# Editing a nanobody against a PhoU domain-containing protein

A tyrosine on a helix, with isoleucines and glutamates nearby, marked this site on a PhoU domain-containing protein from Eubacteriales. The binder was a nanobody, numbered here sequentially along its chain. All structures and binding outcomes below came from computation, and none was measured.

Target sequence: MYDIRDVLSKGIEVAKKKRAIYEKIKENSGDVRVRMMVQVMIIAVDTDIKHYQNMIANITDEMAEAIDFGTYDKISSLVNQFSRLFTAPQIRDRKILLDYAIEIEKSIYALLVDIKGRLVTSELITSSISYYVLIEMIETKQAFITELEAFKQIQNTT

Starting binder: QVQLVESGGGSVQAGGSLRLSCAASGVTFRIRYMGWFRQAPGKQREFVAAIGVKSGSTYYADSVKGRFTITRDNAKNTMYLQMDSLKPEDTAVYYCNAYVRLDYYRYGVYWGQGTQVTVSS

Structure prediction before any mutation:
């Protein structure tokens, strides 16, 4: 039987793949400024992983309601397809790294919105914890994208 | 650690209006979201509306969009659901709940006892 904790576990899988890409970019870069920015991104990823792990640990069976198998299978497939698109690009400077990071976060945001839409139009509207977890993940991702875009604007004016 | 008390339920004719209230007490500064869910006889409980305490963002089920309005009075720690253009299909027990950050790592959902809304043809 599946519930929102299984969706969170998929979120952790995506985050771990993203982390591995950033580690590879850091290892392959000779530019100190790129490595420092990548480290900031890795810390942000680790923060997300810890947050999702804490949610899983603190969502009880009484709080969580079953996700229909067909709905979960679609979500799982969507996440797996998304994860296969991750490749480590050649990153020569912080501007390219920042553009890459923003693009990835926007793609994850779109994925979360798609997942929420599937759960809201299915029988999972019955679970308050599933709904609250998803809107919190979406709002957190929105806030991070806004922060990155603000930093990009500052970098462009200097 | 959070207590929720609903009020404002009752009976109305189709096309009528009701306003539900949900007063929160306890560690209310830790509430992240508040919402309304409803359960009709013989059906599963379903989402109605939610509001983010910090963000102020509102969310609605498609079946109530344009007819129901969720608001929150921060000073009173009270959430409201204005229900307009009520239909017999809106007949249900309405539950408020709160999504609460108990500490940095823990979350909880607290439920009210429910209030009956009956909409007659």
């Amino acid at each position: 039987m599946y519930d929102i904790r299984d969706v969170l576990s998929k979120g952790i899988e995506v985050a771990k793949k993203k982390r591995a890409i950033y580690e590879k970019i850091k290892e392959n870069s000779g530019d100190v400024r790129v490595r420092m920015m990548v480290q900031v991104m890795i810390i942000a990823v680790d923060t997300d992983i810890k947050h999702y792990q804490n949610m899983i640990a603190n969502i009880t069976d009484e709080m969580a309601e079953a996700i229909d198998f067909g709905t979960y299978d679609k979500i799982s497939s969507l996440v797996n397809q998304f994860s296969r698109l991750f490749t480590a690009p050649q990153i020569r400077d912080r501007k390219i790294l920042l553009d890459y990071a923003i693009e990835i976060e926007k793609s994850i945001y779109a994925l979360l919105v798609d997942i929420k839409g599937r759960l809201v139009t299915s029988e999972l509207i019955t679970s308050s914890i599933s709904y609250y977890v998803l809107i919190e993940m979406i709002e957190t991702k929105q806030a991070f994208i806004t922060e990155l875009e603000a930093f990009k604007q500052i970098q462009n004016t200097t | 650690q959070v207590q929720l008390v609903e009020s404002g339920g009752g009976s109305v004719q189709a096309g009528g209006s009701l306003r539900l209230s949900c007063a929160a007490s306890g560690v209310t500064f830790r509430i992240r979201y508040m919402g309304w869910f409803r359960q009709a006889p013989g059906k599963q409980r379903e989402f109605v509306a939610a509001i983010g305490v910090k963000s102020g963002s509102t969310y609605y089920a498609d079946s109530v969009k344009g007819r129901f309005t969720i608001t929150r009075d921060n000073a009173k720690n009270t959430m409201y659901l204005q229900m307009d253009s009520l239909k017999p299909e809106d007949t249900a027990v309405y539950y408020c709940n709160a999504y609460v950050r108990l500490d940095y790592y823990r979350y909880g959902v607290y439920w009210g006892q429910g209030t009956q809304v009956t909409v007659s043809s």

That tyrosine, the target's Tyr132, initially met binder residues Tyr33 and Gly35 in CDR1 and Asn97 and Tyr99 in CDR3. The binder's framework lay against target residues Ile125 to Ser128, while CDR3 reached across to the helix carrying His51 and Asn58. Each candidate was built from, and compared with, the best design so far, called the reference.

## Arg32Pro

The Arg32Pro candidate was predicted to engage the target far less strongly than the reference. In CDR1, Arg32 had formed a salt bridge with the target's Glu136; with proline, no reliable binding arrangement emerged. Proline removes the charge and restricts the backbone, and either could have been responsible.

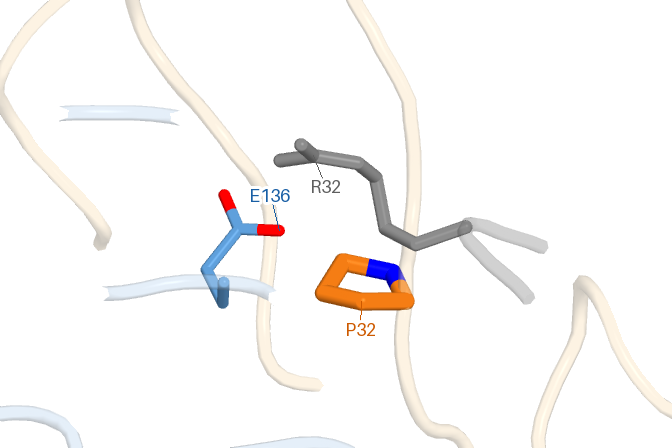
Arg32Pro near Glu136, with the old side chain gray, the new one orange and target residues blue. Throughout, dashed lines are the polar contacts of just the one model drawn; the discussion ignores those that don't recur across predictions.

## Met34Glu + Arg106Asn

With Met34Glu + Arg106Asn, the modelled grip loosened. Met34 in CDR1 had only grazed the target's Tyr132, and Arg106 in CDR3 had rested against its Asn58. The candidate could not be placed with confidence. Position 34 usually points into a nanobody's core, where a charge is costly, but this pairing could not assign blame.

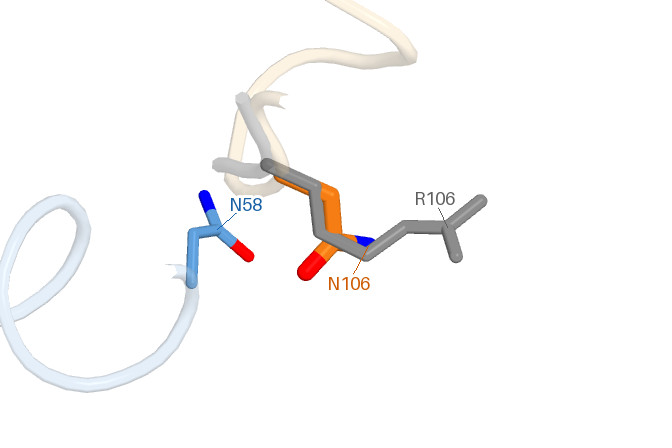
Arg106Asn beside the target's Asn58.

## Tyr33Phe

Tyr33Phe signalled a possible large loss of predicted affinity. The CDR1 tyrosine had lain against the target's Tyr132, Ile135, Glu136 and Glu139, hydrogen bonding to the last. Phenylalanine keeps the ring without the hydroxyl, yet the model found no dependable placement. The hydrogen bond may have mattered in this particular background.

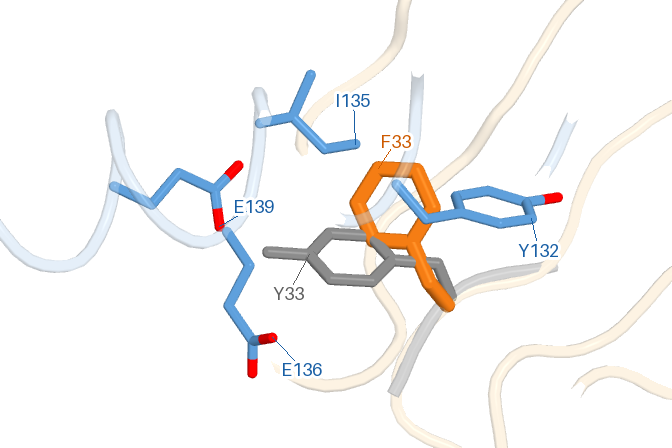
Tyr33Phe, superimposed on the reference, with target residues Tyr132, Ile135, Glu136 and Glu139.

## Tyr107Pro

With Tyr107Pro present, the binder's hold was expected to tighten, and this candidate became the reference. The CDR3 tyrosine had hydrogen bonded to the target's His51 and packed against His51 and Met55. Proline instead met Met63 and Ile129, greasy partners suited to its compact ring.

Elsewhere, the binder's Tyr99 settled against the target's Glu136, and Arg101 gained a salt bridge to it. Backbone hydrogen bonds from binder Phe47 to target Ile125, and from binder Tyr105 to target Asn58, disappeared. Proline probably reshaped the loop, with benefits that outweighed those losses.

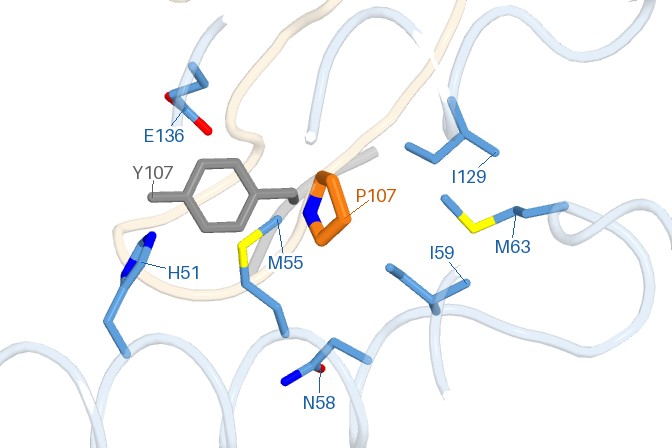
Tyr107Pro among target residues including His51, Met55, Met63 and Ile129.

## Gly35Ile + Tyr99Met

For Gly35Ile + Tyr99Met, the computed consequence was a large setback to complex formation. The backbone of Gly35 in CDR1 had hydrogen bonded to the target's Tyr132. Tyr99 in CDR3 had covered target residues Ile129, Tyr132 and Glu136, also hydrogen bonding to that glutamate. No convincing complex remained. Isoleucine might have crowded Tyr132, and methionine lacks both ring and hydroxyl, but the effects were inseparable.

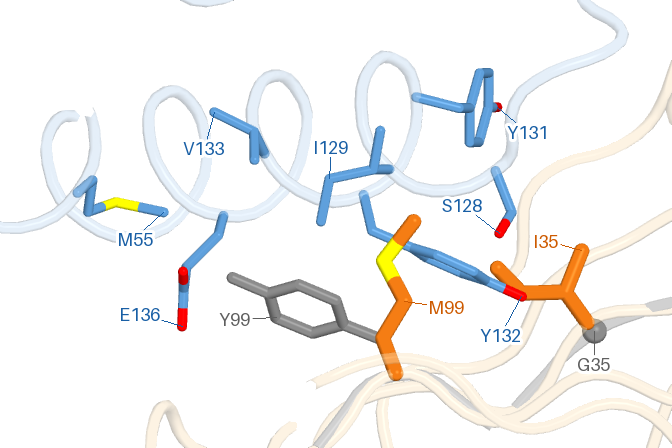
Gly35Ile + Tyr99Met, superimposed on the reference, with target residues including Ile129, Tyr132 and Glu136.

## Tyr99Gly

Compared with the reference, the binder carrying Tyr99Gly showed a large loss of predicted affinity. Glycine kept no consistent contact with the target, and the binder docked differently. This single edit suggested that the tyrosine was an anchor, pairing a ring for the target's Ile129 and Tyr132 with a hydroxyl for its Glu136.

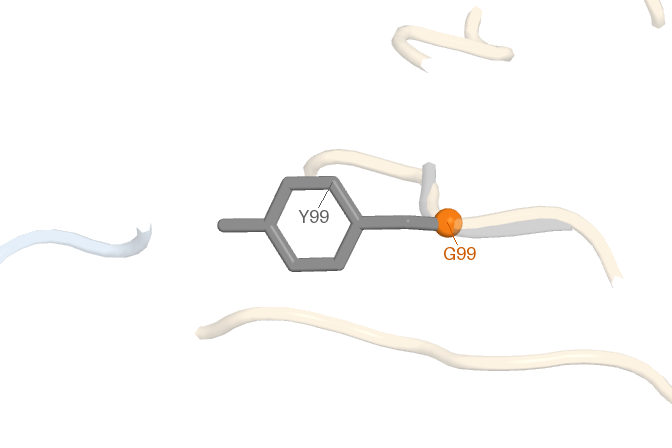
Tyr99Gly with the two binders superimposed and no target residue near enough to draw.

## Gly108Arg

The Gly108Arg candidate was modelled as engaging the target more strongly, and it replaced the reference. Glycine at this CDR3 position had only brushed the target's Met63. Arginine packed against that methionine and hydrogen bonded to the backbone of the target's Asn58. Its long hydrocarbon stem and polar tip apparently suited this mixed surface.

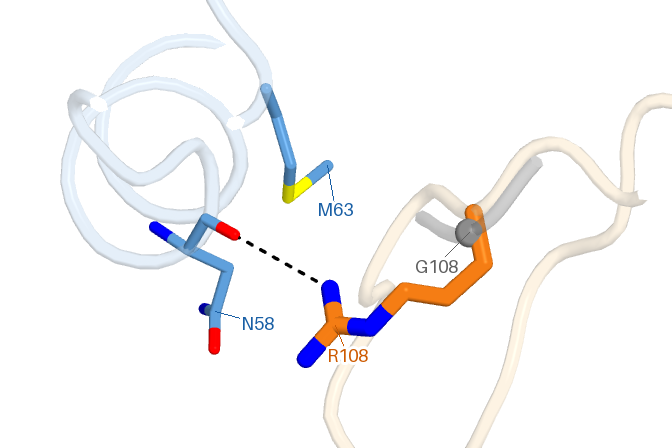
Gly108Arg with the target's Asn58 and Met63.

## Arg101Leu

Under Arg101Leu, the predicted grip neither tightened nor loosened appreciably, so the reference stayed. Leucine gave up this CDR3 position's salt bridge to the target's Glu136, making only glancing contact with Glu136 and His51. The binder's Arg108 also lost its contacts with the target's Asn58 and Met63. The contacts did not explain why these losses cost so little.

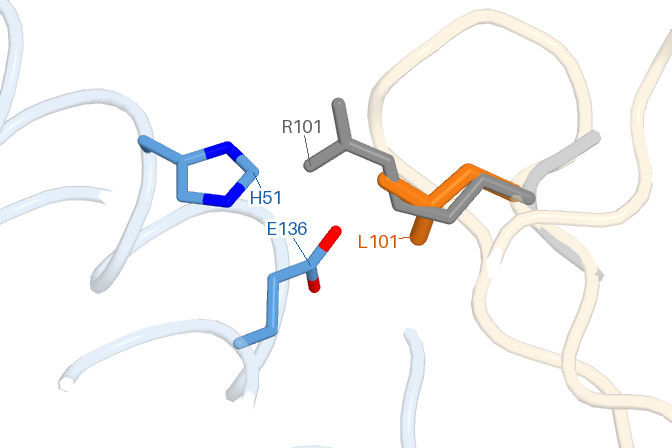
Arg101Leu with the target's His51 and Glu136.

## Ser55Lys

Ser55Lys registered as probably neutral for predicted affinity and was not kept. The CDR2 serine had hydrogen bonded to the target's Glu139, whereas lysine merely skimmed its Ala143 and formed no salt bridge. New packing of binder Val109 against target Ser128 may have offset the loss.

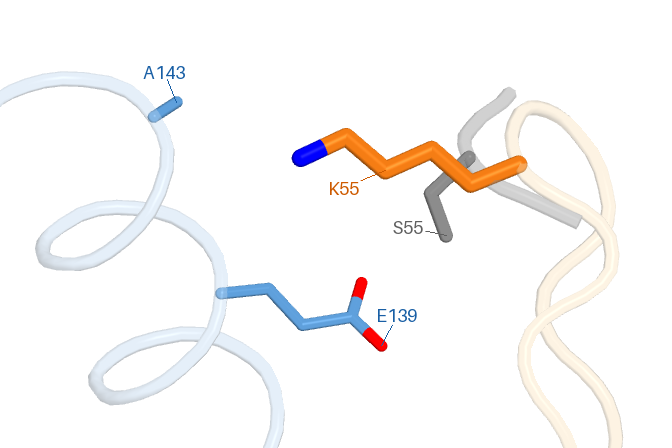
Ser55Lys near the target's Glu139 and Ala143.

## Tyr105Phe

With Tyr105Phe in place, the binder's hold was expected to stay about the same, leaving the reference unchanged. The CDR3 tyrosine had rested against the target's His51 and Asn54, and phenylalanine retained only Asn54. The hydroxyl seemed to contribute little at this stage.

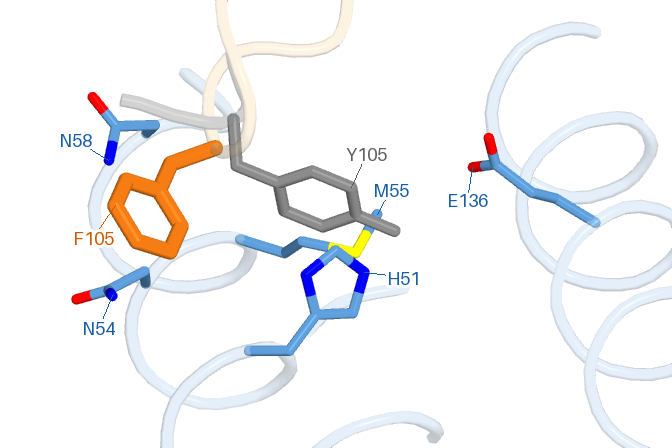
Tyr105Phe with target residues including His51, Asn54 and Met55.

## Tyr59Val + Tyr105Val

Tyr59Val + Tyr105Val made complex formation less favorable in the model. Tyr59 in CDR2 had packed against the target's Ile135 and hydrogen bonded to its Glu139; valine met Tyr131 instead. In CDR3, Val105 lost the target's His51 and scarcely reached Asn54. Both valines probably lacked the reach of the rings they replaced, though neither was tested alone.

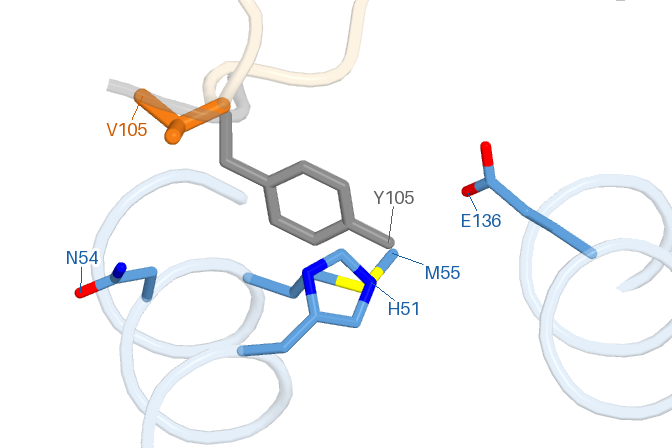
Tyr105Val with target residues including His51 and Asn54.

## Arg32Thr + Ala50Phe

Relative to the reference, Arg32Thr + Ala50Phe showed a steep drop in computed affinity. The binder adopted another orientation. Threonine in CDR1 lost the salt bridge to the target's Glu136 and only grazed its Glu62. In CDR2, Ala50 had lightly touched the target's Tyr131 and Tyr132, whereas phenylalanine lay against Ser128 and Ile129. Lost charge, added bulk or both could have displaced the binder.

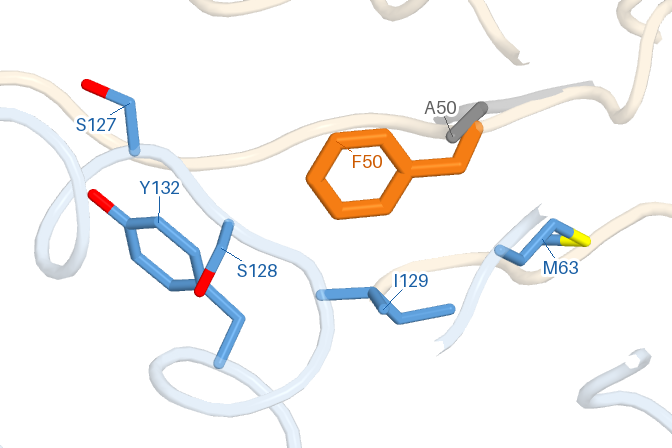
Ala50Phe with the two binders superimposed, near target residues including Ser128, Ile129 and Tyr132.

## Tyr33Phe + Tyr104Asn

The Tyr33Phe + Tyr104Asn candidate was predicted to engage the target more strongly and became the reference. Phe33 lost the hydrogen bond to the target's Glu139 but still packed against Tyr132, Ile135, Glu136 and Glu139. In CDR3, Tyr104 had made no lasting contact, while asparagine just reached the target's His51. Binder Val109 also gained packing against target Ser128.

Tyr33Phe alone had fared very poorly in the starting design, so the value of that hydroxyl evidently depended on context. The contacts did not explain the reversal, and neither edit could be credited separately.

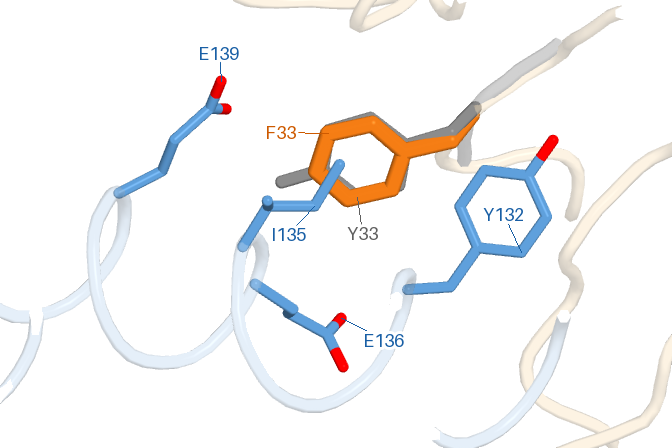
Tyr33Phe with the target's Tyr132, Ile135, Glu136 and Glu139.

## Arg106Asn

With Arg106Asn, the modelled grip tightened, and the edit was carried forward. Asparagine lay against the target's Asn58, as arginine had, but its CDR3 neighbors changed. Binder Asn104 gained a backbone hydrogen bond to Asn58 and Tyr105 packed against the target's Met55, while Arg101 lost a hydrogen bond to the target's His51. The shorter side chain perhaps let the loop seat better. This cast suspicion on Met34Glu in the earlier pairing, although the background had also changed.

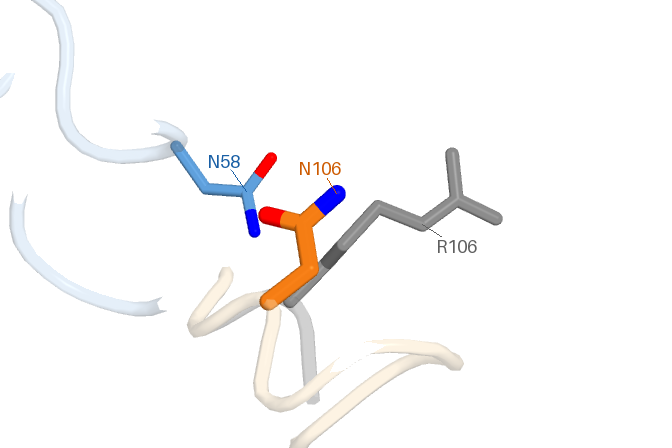
Arg106Asn beside the target's Asn58.

## Ala50Trp

Ala50Trp pointed to a possible large loss of computed affinity. The CDR2 alanine had made only slight contact with the target's Tyr132, and tryptophan left no trustworthy docking. Together with the candidate containing Ala50Phe, this suggested that there was little room here: a light contact need not mean an empty pocket.

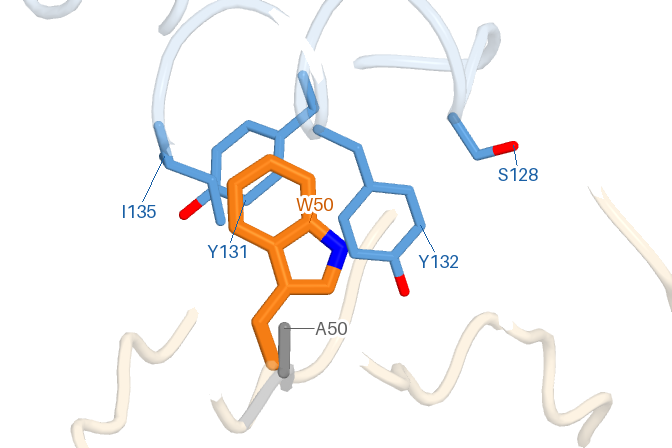
Ala50Trp, superimposed on the reference, with target residues Ser128, Tyr131, Tyr132 and Ile135.

## Lys54Asp

Given Lys54Asp, the binder's hold was expected to remain much as before, and the reference stood. Neither side chain at this CDR2 position touched the target consistently, which probably explained why reversing the charge mattered so little.

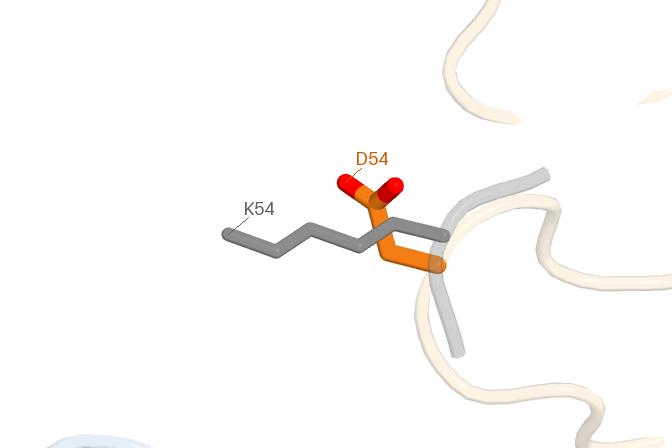
Lys54Asp, with no target residue near enough to draw.

## The resulting design

The best design carried Tyr33Phe + Tyr104Asn + Arg106Asn + Tyr107Pro + Gly108Arg. Its predicted binding was far better than the starting binder's, and its interface was modelled with confidence.

Final binder: QVQLVESGGGSVQAGGSLRLSCAASGVTFRIRFMGWFRQAPGKQREFVAAIGVKSGSTYYADSVKGRFTITRDNAKNTMYLQMDSLKPEDTAVYYCNAYVRLDNYNPRVYWGQGTQVTVSS

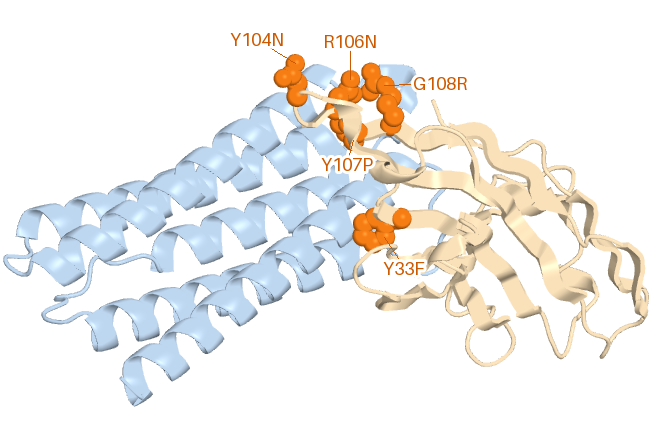
The whole final complex, with the target pale blue, the binder pale orange and side chains that differ from the start as orange spheres.

## What this target wanted from a binder

The predictions favored aromatic rings around the target's Tyr132: tyrosine at binder position 99 and, in the final context, phenylalanine at 33, supported by framework Phe37. Small residues at binder positions 35 and 50 appeared to leave the necessary room. The neighboring acidic residues took polar partners, with binder Arg32, Tyr99 and Arg101 meeting Glu136, and Ser55 and Tyr59 meeting Glu139. Of these, Arg101 and Ser55 were each replaceable at little predicted cost.

Toward the target's Met55, Asn58, Met63 and Ile129, the models favored a CDR3 with a short polar asparagine at 106, a compact proline at 107 and a long arginine at 108. Asn104 and an aromatic ring at 105 accompanied them, with less direct evidence.

The predictions argued against proline at binder position 32, stripping away the ring at 99 and adding bulk at 50. Less certainly, since they came only in pairs, they discouraged a charge at 34, bulk at 35 and valines at 59 and 105.